Target, a glutaredoxin-like protein from Streptomyces: MQGTLTMYSTTWCGYCRRLKSQLDREGISYVEINIEEDPQSAAFVEKANNGNQTVPTVLVVPPNGGENIVMTNPSLAQVKQALAI

Starting nanobody (VHH): QVQLQESGGGLVQAGGSLRLSCAASGSTGDIIWVGWYRQAPGKEREFVAAILGRIRTQYADSVKGRFTISRDNAKNTVYLQMNSLKPEDTAVYYCAVLTLSTLTTAYWGQGTQVTVSS

Predicted structure:
Amino acid sequence: MQGTLTMYSTTWCGYCRRLKSQLDREGISYVEINIEEDPQSAAFVEKANNGNQTVPTVLVVPPNGGENIVMTNPSLAQVKQALAI
Amino acid sequence: QVQLQESGGGLVQAGGSLRLSCAASGSTGDIIWVGWYRQAPGKEREFVAAILGRIRTQYADSVKGRFTISRDNAKNTVYLQMNSLKPEDTAVYYCAVLTLSTLTTAYWGQGTQVTVSS
Repeated sequence: MQGTLTMYSTTWCGYCRRLKSQLDREGISYVEINIEEDPQSAAFVEKANNGNQTVPTVLVVPPNGGENIVMTNPSLAQVKQALAI
Repeated sequence: QVQLQESGGGLVQAGGSLRLSCAASGSTGDIIWVGWYRQAPGKEREFVAAILGRIRTQYADSVKGRFTISRDNAKNTVYLQMNSLKPEDTAVYYCAVLTLSTLTTAYWGQGTQVTVSS
């Protein structure tokens, strides 16, 4: 089993939509959280991006409990590498 | 700082059920992710289930349909309801949380043993 993938997004984000489409095409499971609707998630994205609400931002929690990975506007290849797939 | 205490483990026959609890104390307001992992003897720790935000959940394929993760915000407690247990589910189960302050480093509980006999 792979780790968990969380994508922080907004509904109007073009890069978010592209990454989501790529993940769906590959059958990669993820949870999407719209930061406009969740202040705590917006705070996470801000902390990860030097105070900016840059999306997409992804959180990967690895399957074996190693260190988590936070990436801003990653490519599909980078996401797959973080998930070890 | 967050401290985690797992409970609810034990010995159960195959087909049975257990409910694990993960009680969080300390600075719990910043928790953004709560998950369950398990580790069987001689194996690496593996992901089981997670709950994010208010209600978003994710499960390992091996437990989908059998396990349910939920939370009780009033008690700062996350539950893992395990039904239709199999001998392959035998492991030490660990609760883990991520907070806004740590981002990449999880807080871990001590673990609770689940043993499923055939």

The site on the target includes a helical face (Gln40, Ala43, Phe44, Lys47, Ala48), strand residues such as Thr4, Thr6, Val31, Ile33, Val61 and Val70, an acidic pair at Glu37 and Asp38, and the loop from Pro62 to Asn68. The nanobody meets it with all three CDRs and some framework. Numbering runs sequentially along each chain, with no antibody scheme applied.

All structures and binding effects here are computed, not measured. Mutations are always in the binder, and each variant is built on the parent, meaning the best design so far. Only an improvement replaces the parent.

The binder with Gly29Ser/Trp33Asn/Gln58Ser/Leu100Asp is a weaker predicted hit than the parent. The model can't place it reliably, so there are no new contacts to inspect. Binder Trp33, Gln58 and Leu100 had all rested against nonpolar target surface, and small polar replacements may cover it poorly.

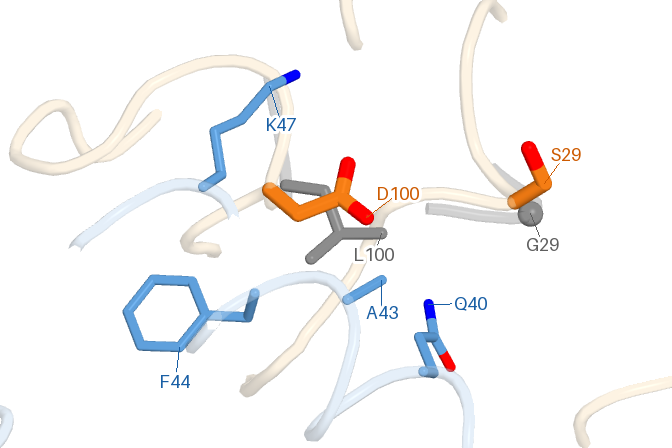
Leu100Asp and Gly29Ser near target Gln40, Ala43, Phe44 and Lys47, with old side chains gray, new ones orange and target residues blue. In every panel, a dashed line is a polar contact in that particular model; the text follows the consensus of the predictions, so the two can differ.

After Asp30Lys/Ile32Pro/Leu100Tyr/Ser101Asp, the binder is predicted to hold the target more loosely than the parent does. Again, no dependable pose emerges. Binder Ile32 and Leu100 both lay against target Phe44, so disturbing them together is a plausible cause, and proline also restricts the CDR1 backbone.

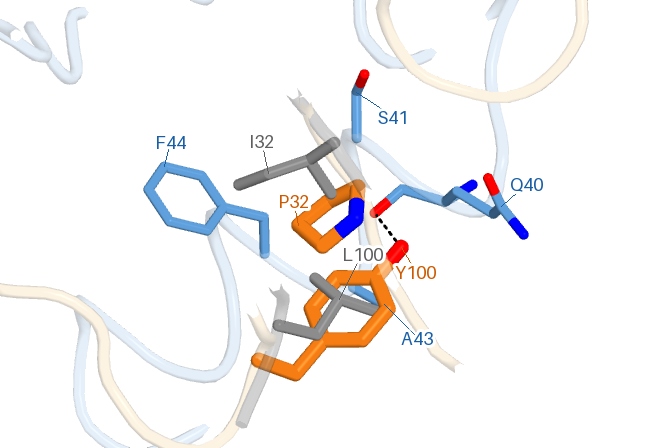
Leu100Tyr and Ile32Pro beside target Gln40, Ala43 and Phe44.

The Thr105Gly/Ala106Gln change in CDR3 helps predicted binding, and this variant becomes the parent. Where alanine only brushed target Asn68, glutamine lies against it and hydrogen bonds to both it and the Gly66 backbone. A long amide side chain suits a loop with exposed polar groups, though Gly105 may contribute too. Elsewhere, binder Arg54 gains a hydrogen bond to the target Glu37 backbone, while binder Thr104 loses part of its bonding to Asn68.

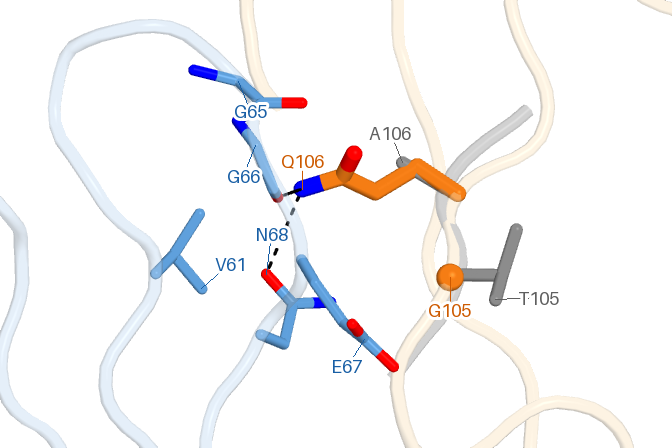
Ala106Gln and Thr105Gly along the target loop from Gly65 to Asn68.

For this binder, Leu52Ile/Leu103Ile is predicted to help binding, and both mutations carry forward. Each just moves a side-chain branch. In CDR2, position 52 keeps target Thr6 and trades Ile33 for Thr4 and Val31. In CDR3, position 103 keeps target Phe44, trades Lys47 and Ala48 for Val70, and adds a backbone hydrogen bond to Asn68, as does binder Gly105. Better shape fit seems likely, and the gain comes despite binder Arg54 losing its Glu37 bond.

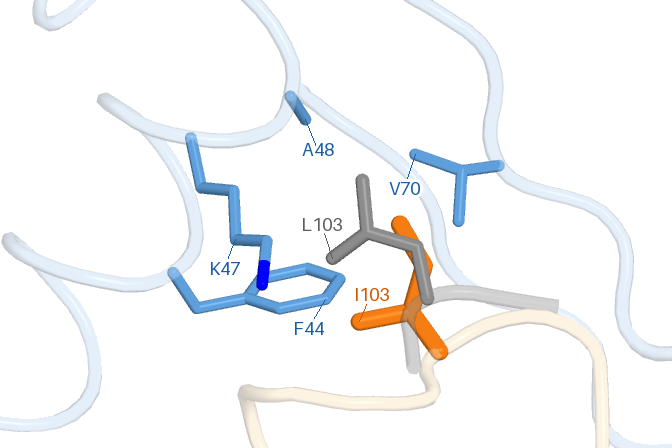
Leu103Ile among target Phe44, Lys47, Ala48 and Val70.

So here's the deal with the Trp33Leu/Arg56Gly/Leu98Asn/Ile103Val variant: it is predicted to bind worse. Binder Val103 has no lasting contact, whereas isoleucine reached target Phe44 and Val70. Positions 33, 56 and 98 also recede from target Val61, Val31 and Leu59, respectively. The combined loss of nonpolar contact probably explains it.

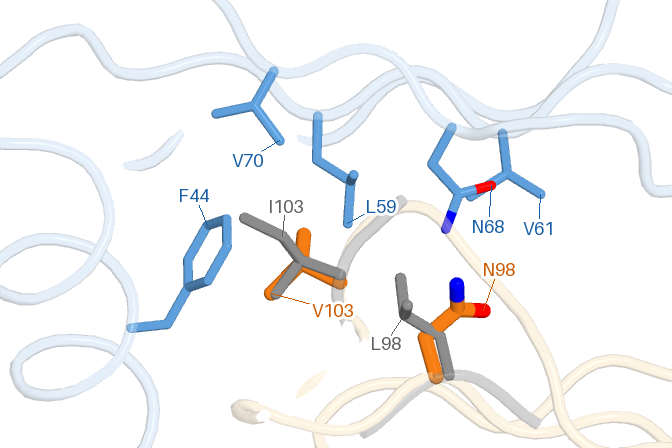
Ile103Val and Leu98Asn near target Phe44, Leu59, Val61, Asn68 and Val70.

The binder with Trp33Leu/Gln58Lys/Leu98Val/Ser101Glu is a much stronger predicted hit and takes over as parent. In CDR2, Lys58 hydrogen bonds to target Ser29 while staying against Val31, and binder Arg54 now bonds to target Glu37 and Asp38. In CDR3, Val98 shifts from target Leu59 to Val61, and Glu101 only grazes Lys47, though their opposite charges may help. Leu33 gives up tryptophan's hydrogen bond to target Thr4, so that bond looks dispensable. No single mutation can take the credit, and the contacts don't fully explain so large a gain.

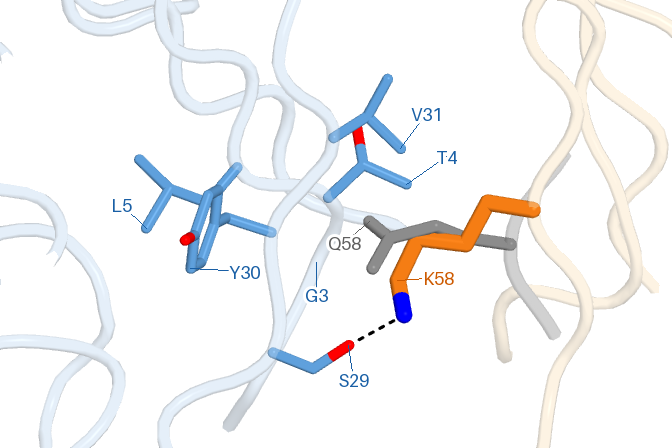
Gln58Lys beside target Thr4, Ser29 and Val31.

After Ile103Leu/Thr104Ser, the modelled grip is looser than the parent's. Binder Ser104 keeps the backbone pairing with target Asn68. Leucine at 103 still touches target Phe44, Lys47 and Ala48, as isoleucine does in this parent, but misses Val70. That echoes the earlier swap in the other direction and suggests that reaching Val70 matters.

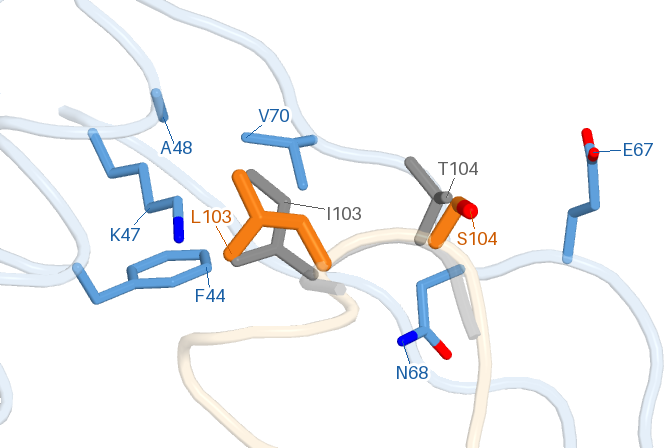
Ile103Leu and Thr104Ser near target Phe44, Lys47, Asn68 and Val70.

The Gly29Asp/Glu101Gly change hurts predicted binding. The mutated positions show much the same contacts, with 29 bonding to target Gln40 through its backbone and 101 skimming Lys47. However, binder Ile103 loses target Val70. Glycine may loosen CDR3 or remove a useful charge attraction, but the contacts don't settle it.

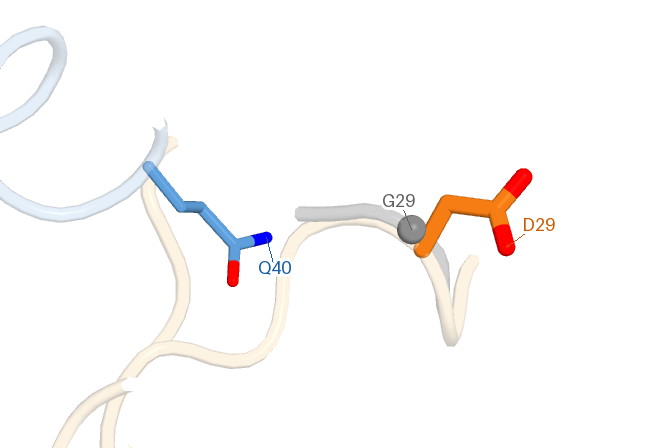
Gly29Asp next to target Gln40.

For this binder, Leu33Tyr/Gly53Pro/Leu100Asp/Gly105Val is predicted to hinder binding severely. No trustworthy pose is found. Replacing both glycines could strain CDR2 and CDR3, and aspartate puts a charge where leucine covered target Ala43 and Phe44.

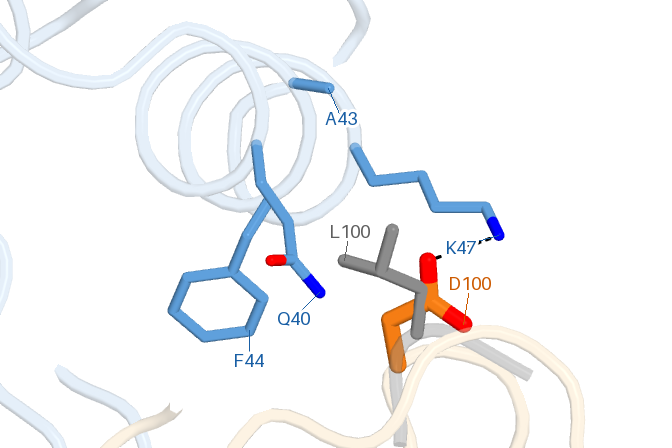
Leu100Asp near target Gln40, Ala43, Phe44 and Lys47.

With Gly29Ile/Asp30Trp/Ile31Ser/Leu100Glu, the deal is that predicted binding gets worse. Binder Ile29 loses the backbone bond to target Gln40 and Trp30 finds no stable partner, although Ser31 settles against Gln40. Binder Glu100 still touches target Phe44 but loses Ala43 and the backbone bond to Lys47. No salt bridge to that lysine appears in return.

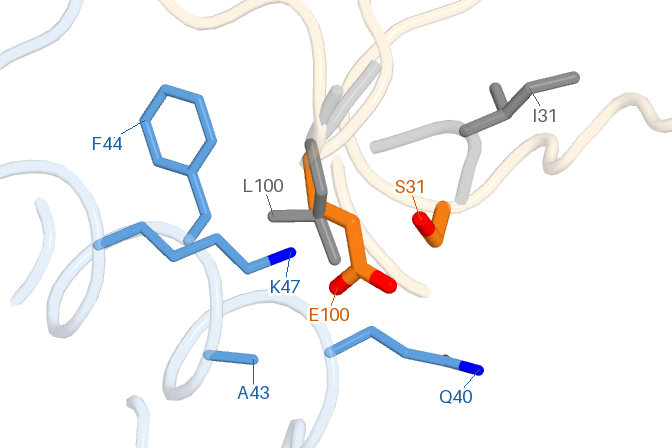
Leu100Glu and Ile31Ser beside target Gln40, Ala43, Phe44 and Lys47.

The binder with Asp30Ser/Ile52Tyr/Thr104Lys/Gln106Asn is a far weaker predicted hit. Tyr52 keeps isoleucine's contacts and adds a hydrogen bond to target Thr6, but neighboring binder Arg54 loses its bonds to Glu37 and Asp38, perhaps because the ring displaces CDR2. The shorter Asn106 holds target Asn68 but no longer reaches Gly65 or Gly66.

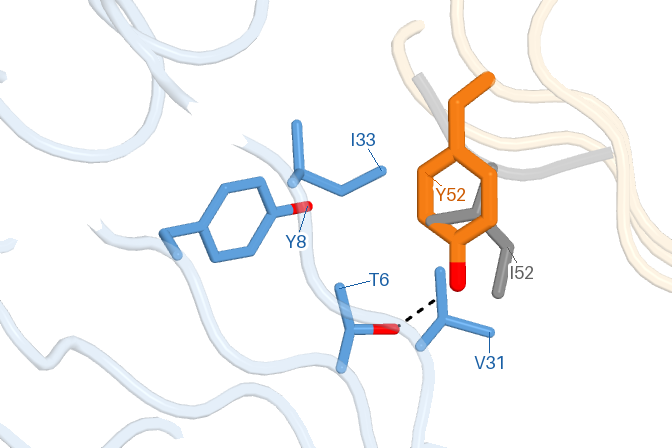
Ile52Tyr against target Thr6, Tyr8, Val31 and Ile33.

After Ile52Pro/Gly53Asp/Arg54Gly/Gly105Lys, the binder is expected to hold on much more loosely. Pro52 loses target Ile33, Asp53 puts a negative charge near target Asp38, and Gly54 abandons the acidic pair. Binder Arg56 forms a salt bridge with target Glu37, but that apparently can't offset the repulsion and lost contacts.

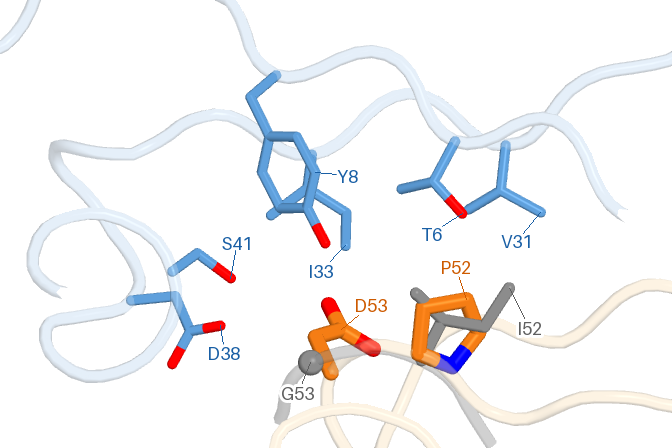
Ile52Pro and Gly53Asp near target Thr6, Val31, Ile33 and Asp38.

The Gly29Glu/Asp30His/Leu100Met/Glu101Leu change badly hurts predicted binding. Binder Met100 still covers target Ala43 and Phe44 but loses the backbone bond to Lys47, and binder Ile103 loses Ala48. Leu101 also removes the negative charge near Lys47. These shifts seem modest for such a large drop, so the explanation is incomplete.

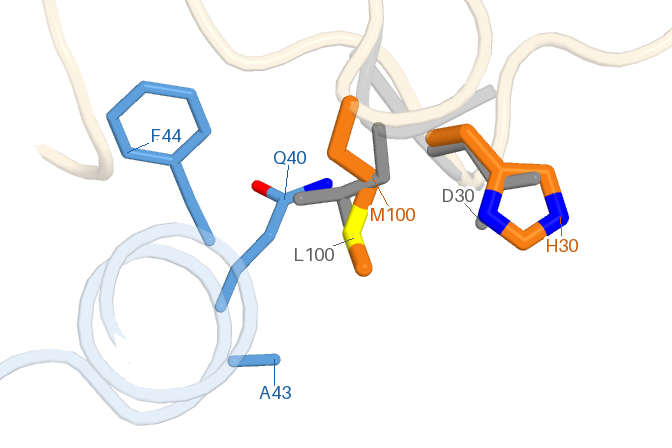
Leu100Met and Asp30His beside target Gln40, Ala43 and Phe44.

For this binder, Leu33Glu/Arg54Ile/Arg56Ser/Leu100Lys is a major predicted hindrance. Ile54 keeps the backbone bond to target Asp38 but loses Glu37, and Ser56 gives up arginine's hold on target Val31 and Glu32. Lys100 loses target Ala43 and the Lys47 bond. Glu33 does hydrogen bond to target Thr4, but removing both arginines beside an acidic surface probably costs more.

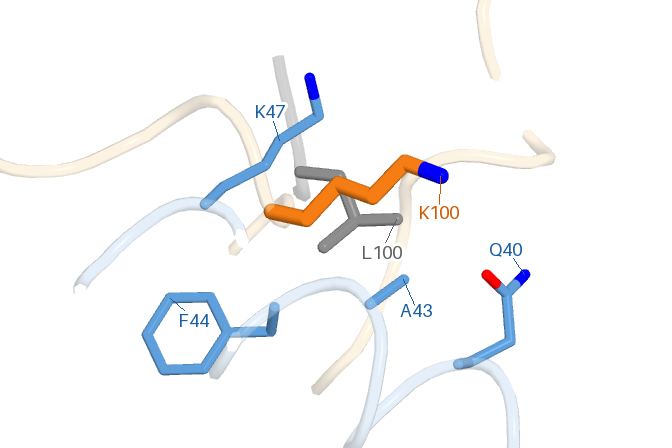
Leu100Lys near target Gln40, Ala43, Phe44 and Lys47.

Here's the deal with Ile32Met/Arg54Tyr: it is predicted to bind far worse. Binder Met32 keeps target Phe44 and adds Gln40, whereas Tyr54 makes no persistent contact in place of the bonds to target Glu37 and Asp38. Losing arginine is the more visible problem, though methionine isn't cleared.

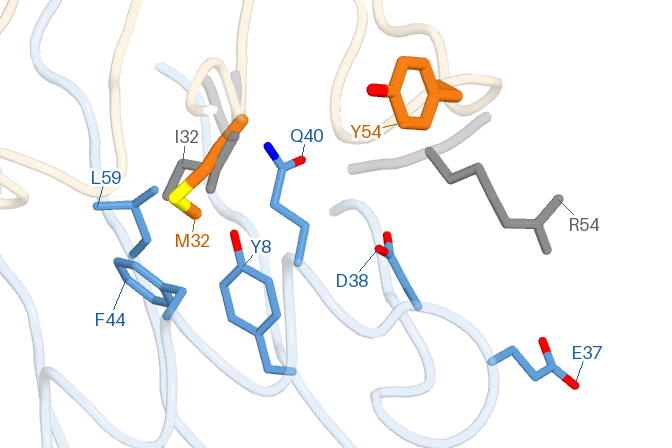
Ile32Met and Arg54Tyr near target Glu37, Asp38, Gln40 and Phe44.

The binder with Gly53Asn/Gln106Gly is a much weaker predicted hit. Asn53 gains hydrogen bonds to target Tyr8 and Ser41, yet binder Arg54 next door loses its bonds, suggesting that a side chain at 53 shifts the loop. Meanwhile, Gly106 gives up glutamine's bonds to target Gly66 and Asn68.

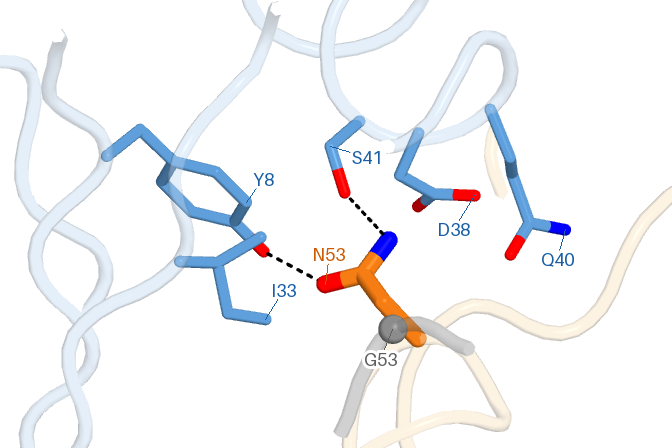
Gly53Asn among target Tyr8, Ile33, Asp38 and Ser41.

After Ile32Met/Ile103Ala, the predicted hold is far looser than the parent's. Binder Met32 stays on target Phe44. Ala103 keeps Phe44 and the Asn68 bond but falls short of target Lys47, Ala48 and Val70, probably leaving that space underfilled. Binder Arg54 and Leu100 also lose their hydrogen bonds.

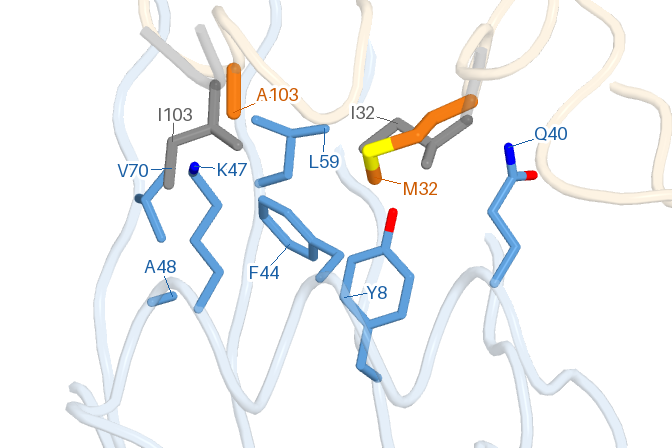
Ile103Ala and Ile32Met near target Phe44, Lys47, Ala48 and Val70.

The Leu100Tyr/Gln106Thr change hurts predicted binding substantially. Binder Tyr100 covers target Ala43 and Phe44 but loses the backbone bond to Lys47. Thr106, like asparagine before it, bonds to target Asn68 without reaching Gly65 or Gly66, so side-chain length appears to matter there.

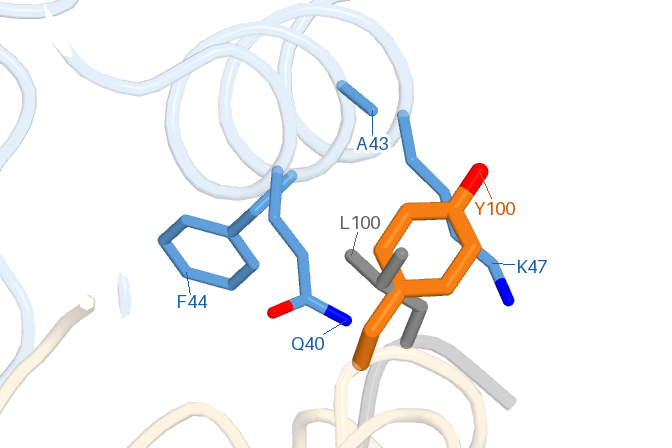
Leu100Tyr beside target Gln40, Ala43, Phe44 and Lys47.

For this binder, Ile52Val/Arg54Lys/Ile103Thr/Thr104Val is predicted to hinder binding greatly. Val52 and Val104 preserve the old contacts. Lys54 keeps the charge and the backbone bond to target Asp38 but misses Glu37, hinting that charge alone isn't enough. The smaller, polar Thr103 makes only glancing contact with target Phe44 and Val70 and loses the Asn68 bond.

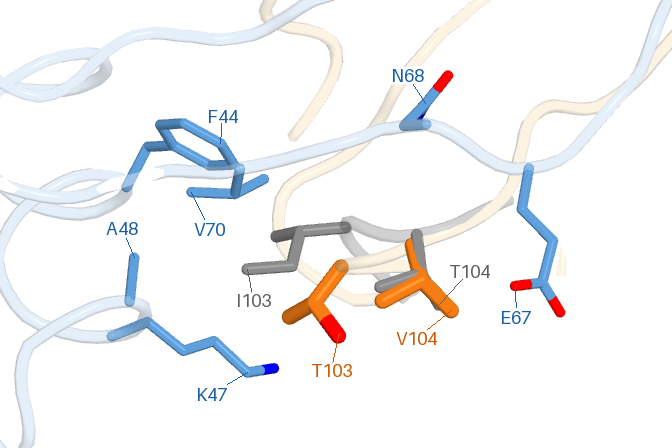
Ile103Thr and Thr104Val near target Phe44, Lys47, Asn68 and Val70.

The best design overall is therefore Trp33Leu/Leu52Ile/Gln58Lys/Leu98Val/Ser101Glu/Leu103Ile/Thr105Gly/Ala106Gln. It is predicted to bind far better than the start, with a confidently modelled interface.

Its sequence: QVQLQESGGGLVQAGGSLRLSCAASGSTGDIILVGWYRQAPGKEREFVAAIIGRIRTKYADSVKGRFTISRDNAKNTVYLQMNSLKPEDTAVYYCAVVTLETITGQYWGQGTQVTVSS

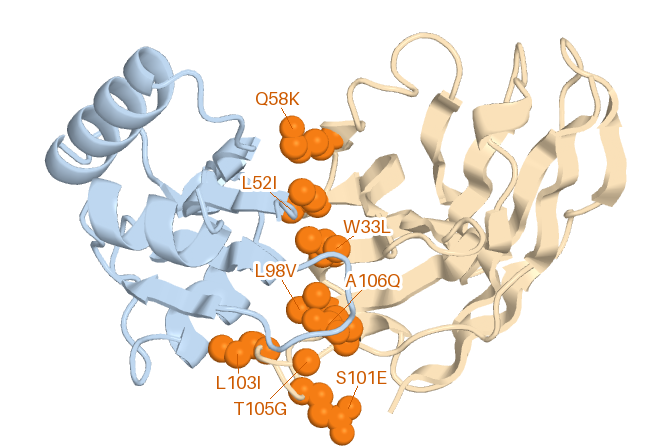
The whole final complex, with the target pale blue, the binder pale orange and side chains that differ from the start as orange spheres.

So what does this target want? Mutations always came in groups, so each preference is an inference. Around target Phe44, the predictions favor well-fitted aliphatic side chains: binder Ile32, Leu100 and Ile103, with the last reaching Val70. Along the target's Gly65 to Asn68 stretch, they favor backbone hydrogen bonds from binder positions 103 to 105, plus the long amide of Gln106.

On the strands, they favor binder Ile52 against target Thr6, Val31 and Ile33, with Val98 against Val61. Toward the polar edge they favor long basic side chains, with binder Arg54 at target Glu37 and Asp38, Arg56 at Val31 and Glu32, and Lys58 at Ser29. Glycine at binder 53 and glutamate at 101 are worth keeping, on thinner evidence.

The predictions argue against replacing binder Leu100, shrinking 103 or 106, removing Arg54, or putting a negative charge beside target Asp38. Be wary, too, of a new hydrogen bond from binder 52 or 53 if it comes at the cost of Arg54's contacts.